The target was the copper chaperone CopZ from Maribacter, or possibly one domain of it. The site took in one face of a helix, the strands beside it and a little of the neighbouring loops, and the binder was a nanobody. All structures here were computed, and every verdict rests on a prediction about the interface, with no affinity measured.

Target sequence: MKIKALTLLLFIAFISCNSSKKSISSSDKTIVATTNNTAIILIEGMACQEGCANKIQTNLLQIDGIEEATISYEKAKGEVVFNPNKVSSETILKTITNTKVKDYVYTIKNVEIKK

Starting nanobody: QVQLQESGGGLVAAGGSLRLSCAASGNVSSIFRAGWYRQAPGKERELVASIELFGGTKYADSVKGRFTISRDNAKNTVYLAMASLKPEDTAVYYCAANVITRSGVPVGPDDDYQYWGQGTQVTVSS

A model of the two together, with the target as the first chain:
């Protein structure tokens, strides 16, 4: 009976698969909690979706603490989901108004919070 | 071009209540972040309460449960309701704010305030 050789191979395979690829638990690597707030921002001065709105959206999404950003030329607004412990109102609003596309000027008409 | 004007301070007995108001005027469409600070003689200015356009409020531990910050966006006014006042609450109270201008430009530094009122005295007698 040649069962011994098979048992030895199984032993090696299981040990190799279970070694230390478990990184350190990331609970202490505590990454920012999911965002808690959604802002609705009415934006004036966008001329199109592709040039203006998408650029504003891209600039917002580069900021640490912004989970989602959807900027609509057609609706003249942005929806921004963010962690208020990581990013400020000032940063969000200024990123919108400071976005550079040609000579367009973006301004904030209104801001509301969505629950 | 933006002015903040505090009102509602005064002398009150311990255990009493006051409501401070801070009205923003001039080149202001809206307040997007505001705070109340206080400074007693010989002490550093300290945050009392803050409110953001996005809805968050913060309070100093010494005033939690007694003070409430709120805002009326139509009047560009921020309030501090103070209840159960103690002699330790005696200070000059300052309003601070960051604003969106009438042309839609946000003004104010991150993590600080661009505009400050001149202060209103609150005195709580024992």
């Amino acid at each position: 009976m040649k069962i011994k050789a098979l048992t030895l191979l199984l032993f090696i395979a299981f040990i190799s698969c279970n070694s230390s690829k478990k990184s350190i638990s990331s609970s202490d690597k505590t990454i920012v909690a999911t965002t808690n707030n959604t802002a609705i921002i009415l934006i004036e001065g966008m001329a199109c979706q592709e040039g203006c709105a998408n650029k504003i959206q891209t600039n917002l999404l580069q900021i640490d603490g912004i989970e989602e950003a959807t900027i609509s030329y057609e609706k003249a607004k942005g929806e921004v989901v963010f962690n208020p412990n990581k990013v400020s109102s000032e940063t969000i609003l200024k990123t919108i108004t400071n976005t550079k596309v040609k000579d367009y000027v973006y301004t904030i008409k209104n801001v509301e919070i969505k629950k | 071009q933006v002015q903040l004007q505090e009102s509602g301070g005064g002398l009150v007995a311990a255990g009493g209540s006051l409501r401070l108001s801070c009205a923003a005027s001039g080149n202001v469409s809206s307040i997007f972040r505001a705070g109340w600070y206080r400074q007693a003689p010989g002490k550093e200015r300290e945050l009392v309460a803050s409110i953001e356009l996005f809805g968050g409020t913060k309070y100093a531990d010494s005033v939690k449960g007694r003070f409430t910050i709120s805002r009326d966006n139509a009047k560009n006014t921020v309030y501090l309701a103070m209840a159960s006042l103690k002699p330790e609450d005696t200070a000059v109270y300052y309003c601070a704010a960051n604003v969106i201008t009438r042309s839609g430009v946000p003004v104010g530094p991150d993590d600080d305030y661009q505009y400050w009122g001149q202060g209103t005295q609150v005195t709580v007698s024992s």

Residues are numbered sequentially along each chain, without an antibody numbering scheme. A script chose the substitutions, and each mutant was built on and compared with the baseline, the best design up to that point.

## Gly108Ser/Asp110Ser

We began in the nanobody's CDR3, where Gly108 made a backbone hydrogen bond to the target's Lys94. Asp110 hydrogen-bonded to the target's Thr91 while sitting near the like-charged Glu90. With serine at both positions, the mutant was far less likely to bind, by the model. No reliable pose emerged, and the paired change left it open which serine was responsible.

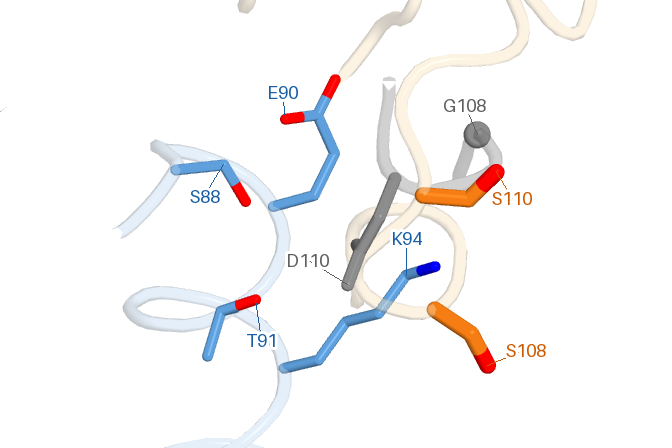
Gly108Ser/Asp110Ser overlaid on the baseline pose near the target's Glu90, Thr91 and Lys94, with old side chains gray, new ones orange and target residues blue. Only one of the repeated predictions is pictured each time, with dashes for its possible hydrogen bonds; the discussion ignores those that don't recur across predictions.

## Gly104Phe

Gly104, also in CDR3, shared a backbone-to-backbone hydrogen bond with Ile108 on a target strand. Phenylalanine here made predicted binding much weaker. The model could not place the nanobody with confidence, perhaps because such a close backbone approach left no room for a ring.

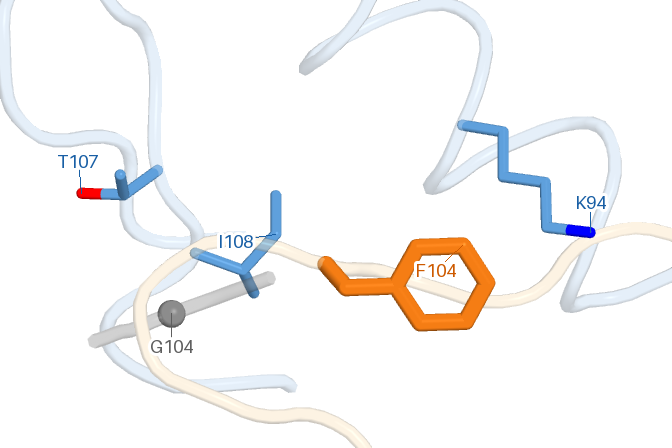
Gly104Phe overlaid on the baseline pose, with the target's Lys94, Thr107 and Ile108.

## Arg33Lys/Phe54Leu

In CDR1, Arg33 lay against the target's Glu90 and formed a salt bridge with it. In CDR2, Phe54 nestled into a mostly hydrophobic target patch of Ala39, Phe82, Ser89, Ile92, Val111 and Ile113. The mutant was predicted to bind more tightly and became the baseline.

Lys33 kept the salt bridge. Leu54 reached the same patch and added backbone hydrogen bonds to the target's Asn37 and Ser89. Elsewhere, the nanobody's Glu52 gained a bond to the Ser89 backbone, while Asp110 lost its bond to Thr91. The smaller leucine may have let CDR2 settle better, though either substitution could have contributed.

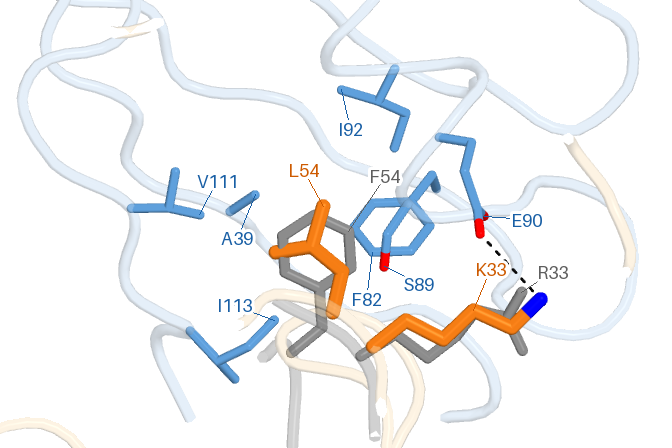
Arg33Lys/Phe54Leu with the target's Glu90, Ala39, Phe82, Ser89, Ile92, Val111 and Ile113.

## Leu53Tyr/Leu54Ile

Staying in CDR2, Leu53 rested on the target's Val111, and Leu54 occupied the patch we just saw. This pair of substitutions left the nanobody much less likely to bind, by the model. Tyr53 only grazed the target's Ile113, while Ile54 lacked leucine's backbone bonds and its contacts with Ile92 and Val111. The bulky ring, the branching near isoleucine's backbone, or both may have unseated the loop.

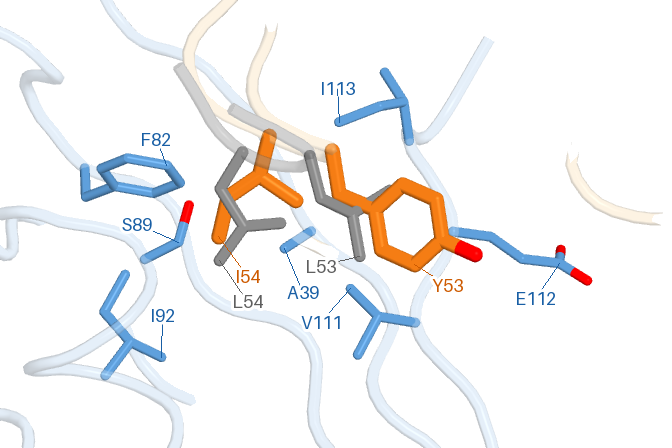
Leu53Tyr/Leu54Ile near the target's Ala39, Phe82, Ser89, Val111 and Ile113.

## Ile100Trp

Ile100 in CDR3 lay against the target's Leu93 and Ile108, spanning helix and strand. The tryptophan mutant was predicted to bind far more weakly. It had no dependable pose, which suggested that the indole was too large for this spot, however hydrophobic.

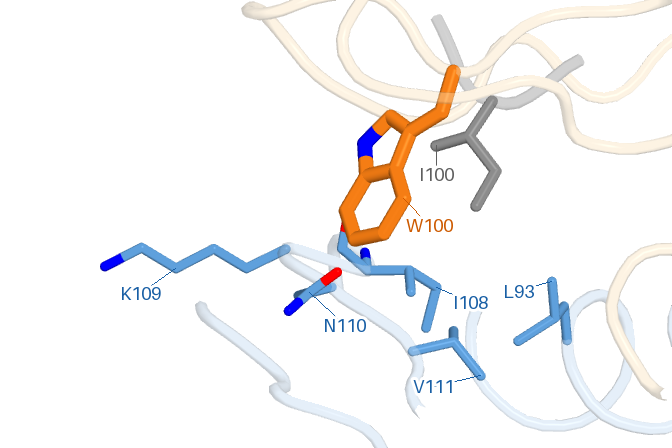
Ile100Trp with the target's Leu93, Ile108 and Val111.

## Leu53Val

Here a single substitution shortened the CDR2 side chain that touched the target's Val111. By the model, the mutant was more likely to bind, and it was carried forward as the baseline.

Val53 still touched Val111. The nanobody's Lys33 now lay against the target's Glu90, Asp110 recovered its bond to Thr91, and Glu52 was no longer close to the like-charged Glu90. In exchange, Glu52 and Leu54 each gave up a backbone-mediated bond with Ser89. The gain probably came from a small resettling of the whole interface.

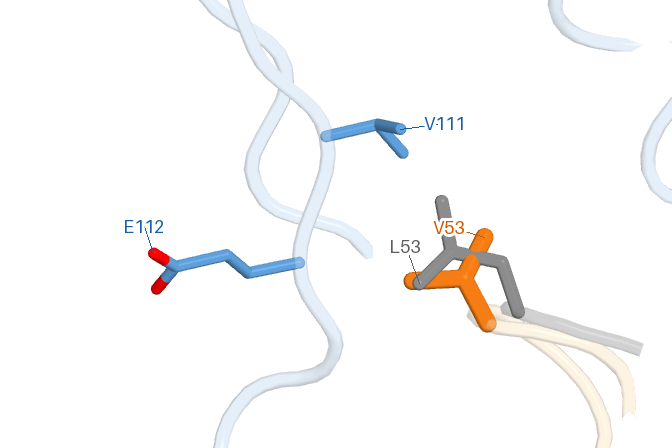
Leu53Val beside the target's Val111 and Glu112.

## Leu54Phe

In the new baseline, Leu54 contacted the target's Ala39, Phe82, Ser89 and Val111, with a backbone bond to Asn37. Restoring the original phenylalanine weakened predicted binding, so leucine stayed.

Notice that Phe54 kept all those contacts and also reached the target's Ile41, Ile92, Leu93 and Ile113. The contacts therefore did not explain the result, although the ring may have been a strained fit. This comparison did isolate a preference for leucine, at least alongside Lys33 and Val53.

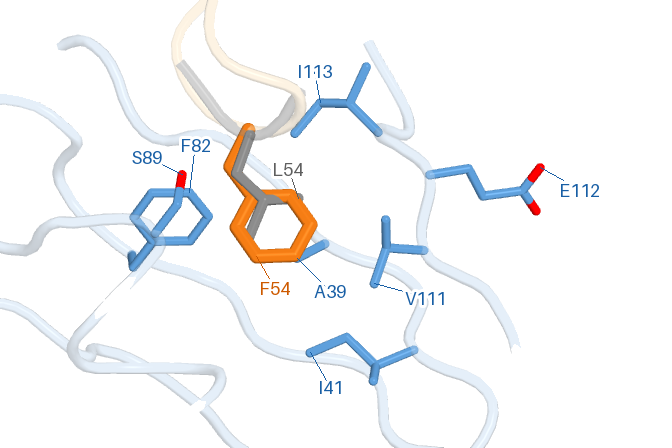
Leu54Phe among the target's Ala39, Ile41, Phe82, Ser89, Val111 and Ile113.

## Phe32Leu

Phe32 in CDR1 covered Ser89, Glu90 and Leu93 on the target helix. With leucine there, the nanobody was about as likely to bind, by the model, and the baseline was retained. Of the three, Leu32 touched only Glu90, and Asp110 lost its bond to Thr91. However, the nanobody's Glu52 gained contacts with the target's Ser88 and Ser89, including a bond to the latter's backbone, which may have compensated.

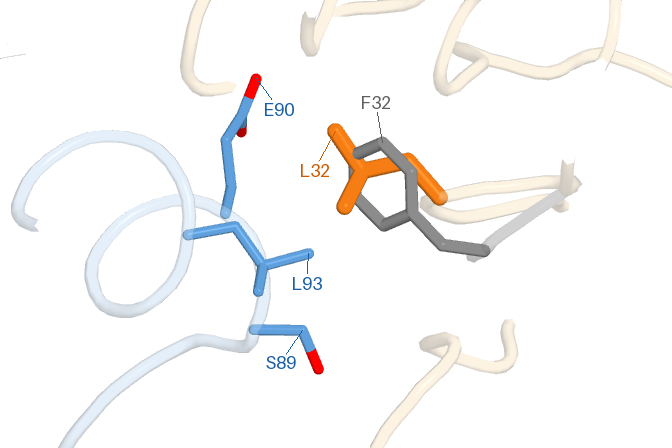
Phe32Leu against the target's Ser89, Glu90 and Leu93.

## Gly108Tyr

We returned to the CDR3 glycine whose backbone bonded to the target's Lys94. Predicted binding was far weaker with tyrosine. The model found no trustworthy arrangement, plausibly because the loop ran too close to the helix to accept a side chain.

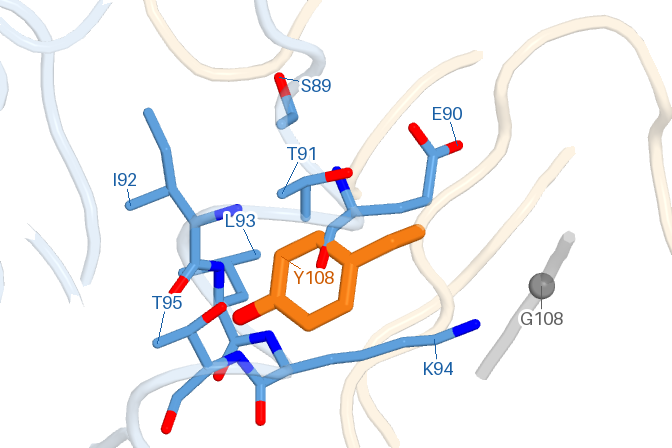
Gly108Tyr overlaid on the baseline pose, beside the target helix from Ser89 to Thr95.

## Pro106Asn

Pro106 in CDR3 sat on the target's Leu93, Lys94 and Thr97. The asparagine mutant was much less likely to bind, by the model. The pose shifted, leaving Asn106 merely brushing the target's Thr97, Val105, Tyr106 and Thr107. Despite some new contacts elsewhere, the nanobody's Phe32 left Ser89 and Glu90, and Asn98 lost its hydrogen bond to Glu90. Proline had probably supplied both a nonpolar surface and stiffness in the loop.

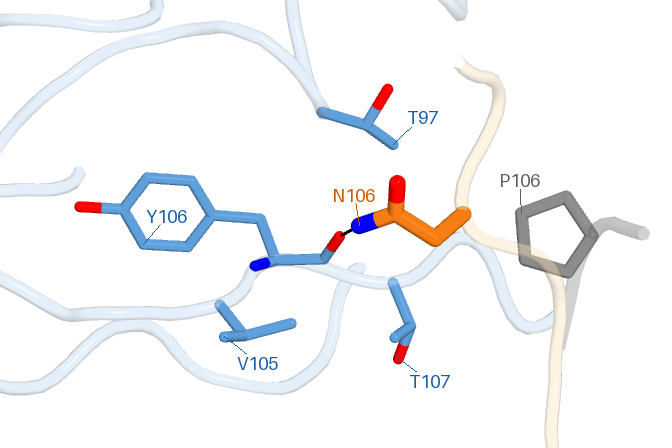
Pro106Asn with the baseline nanobody overlaid on the new pose, near the target's Thr97, Val105, Tyr106 and Thr107.

## Phe32Ile/Pro106Gly

This mutant altered two nanobody contacts with the target helix: Phe32 on Ser89, Glu90 and Leu93, and Pro106 on Leu93, Lys94 and Thr97. It was predicted to bind much more weakly. Its placement was uncertain. Since leucine had been tolerated at 32, the lost proline was the likelier cause, but isoleucine was never tested alone.

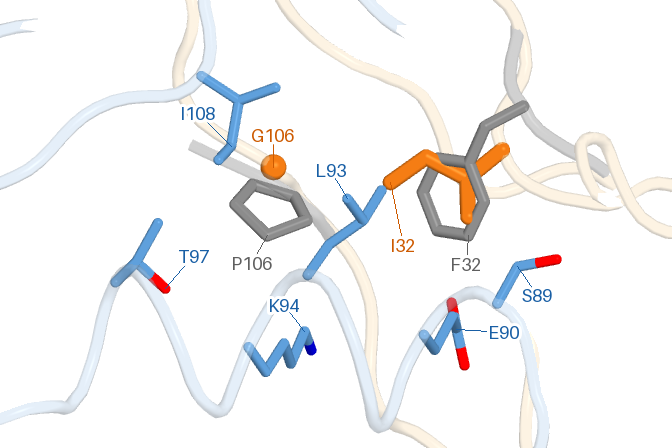
Phe32Ile/Pro106Gly with the target's Ser89, Glu90, Leu93, Lys94 and Thr97.

## Gly108Thr

Threonine put a modest polar side chain on the CDR3 position that bonded to the target's Lys94. The model judged this mutant far less likely to bind. Like the serine- and tyrosine-containing mutants, it yielded no credible pose, so the position seemed to need glycine's small size or its backbone freedom.

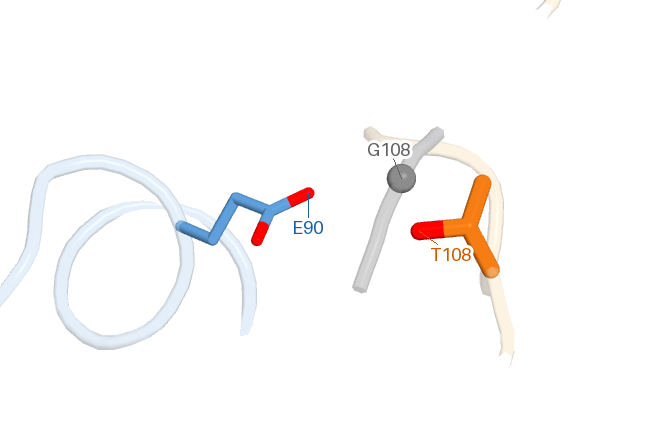
Gly108Thr with the target's Glu90.

## Pro106Gln

Glutamine was the next replacement for the nanobody proline lying on the target's Leu93, Lys94 and Thr97. Predicted binding fell sharply. The nanobody moved, with Gln106 landing on the target's Val105 and its Ile100 and Arg102 reaching the target's Lys109. The nanobody lost the Asn98 bond to Glu90 and the Gly104 bond to Ile108. Both amides had thus displaced the pose, consistent with proline holding CDR3 in register.

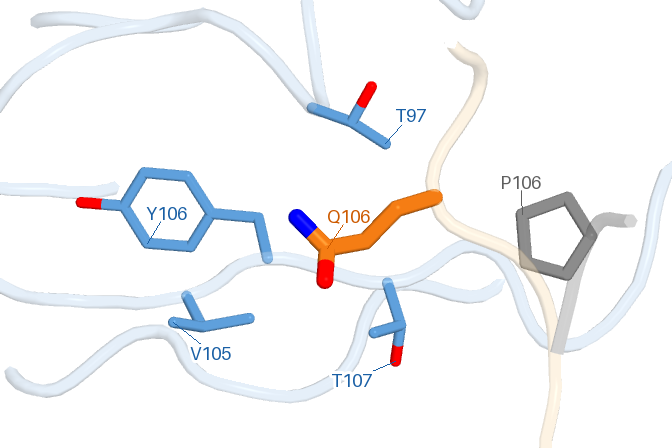
Pro106Gln with the baseline nanobody overlaid on the new pose, near the target's Thr97, Val105, Tyr106 and Thr107.

## Phe32Ala/Asn98Ile

The nanobody's Phe32 covered the target's Ser89, Glu90 and Leu93, and Asn98 in CDR3 hydrogen-bonded to that same Glu90. Together, the substitutions made binding far less likely, by the model. No convincing complex formed. Alanine would offer little packing and isoleucine no side-chain hydrogen bond, so either loss could have mattered.

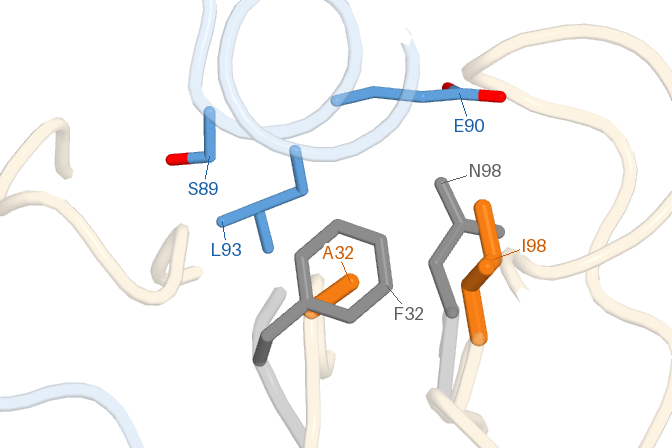
Phe32Ala/Asn98Ile near the target's Ser89, Glu90 and Leu93.

## Ile100Lys

In this baseline, the nanobody's Ile100 rested on the target's Ile108. The lysine mutant was predicted to bind far more weakly. The model settled on no clear pose, perhaps because a charge was costly on this nonpolar surface. Taken with tryptophan, the result suggested that both size and polarity mattered here.

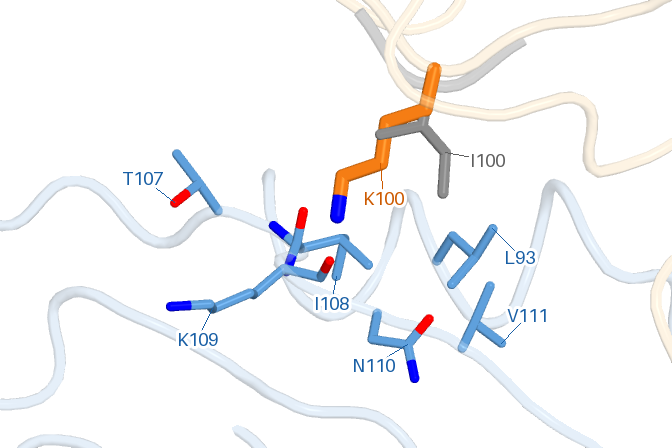
Ile100Lys overlaid on the baseline pose, near the target's Leu93, Ile108 and Val111.

## What the target favored

The best design was Arg33Lys/Leu53Val/Phe54Leu. It had a confidently modelled interface and was predicted to bind much more tightly than the starting nanobody.

Final nanobody: QVQLQESGGGLVAAGGSLRLSCAASGNVSSIFKAGWYRQAPGKERELVASIEVLGGTKYADSVKGRFTISRDNAKNTVYLAMASLKPEDTAVYYCAANVITRSGVPVGPDDDYQYWGQGTQVTVSS

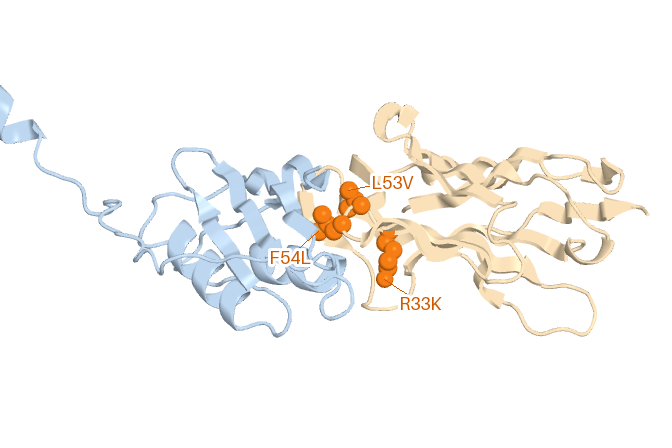
The final complex, with the target pale blue, the nanobody pale orange and the side chains that differ from the start as orange spheres.

The predictions favored modest aliphatic side chains in CDR2: valine at 53 against the target's Val111, and leucine at 54 in the patch around Ala39 and Phe82. Around the target's Glu90, the best design offered a positive charge at 33 and a hydrogen-bonding asparagine at 98, though neither was tested alone. Position 32 accepted phenylalanine or leucine against the helix.

In CDR3, the predictions favored keeping Ile100 on the target's Ile108, Pro106 on its helix, and glycines at 104 and 108, whose backbones bonded to the target's Ile108 and Lys94. They argued against side chains at those glycines, amides in place of the proline, and bulk or charge at 100. They also gave no reason to chase contact for its own sake, since phenylalanine at 54 touched more of the target than leucine and was predicted to bind more weakly.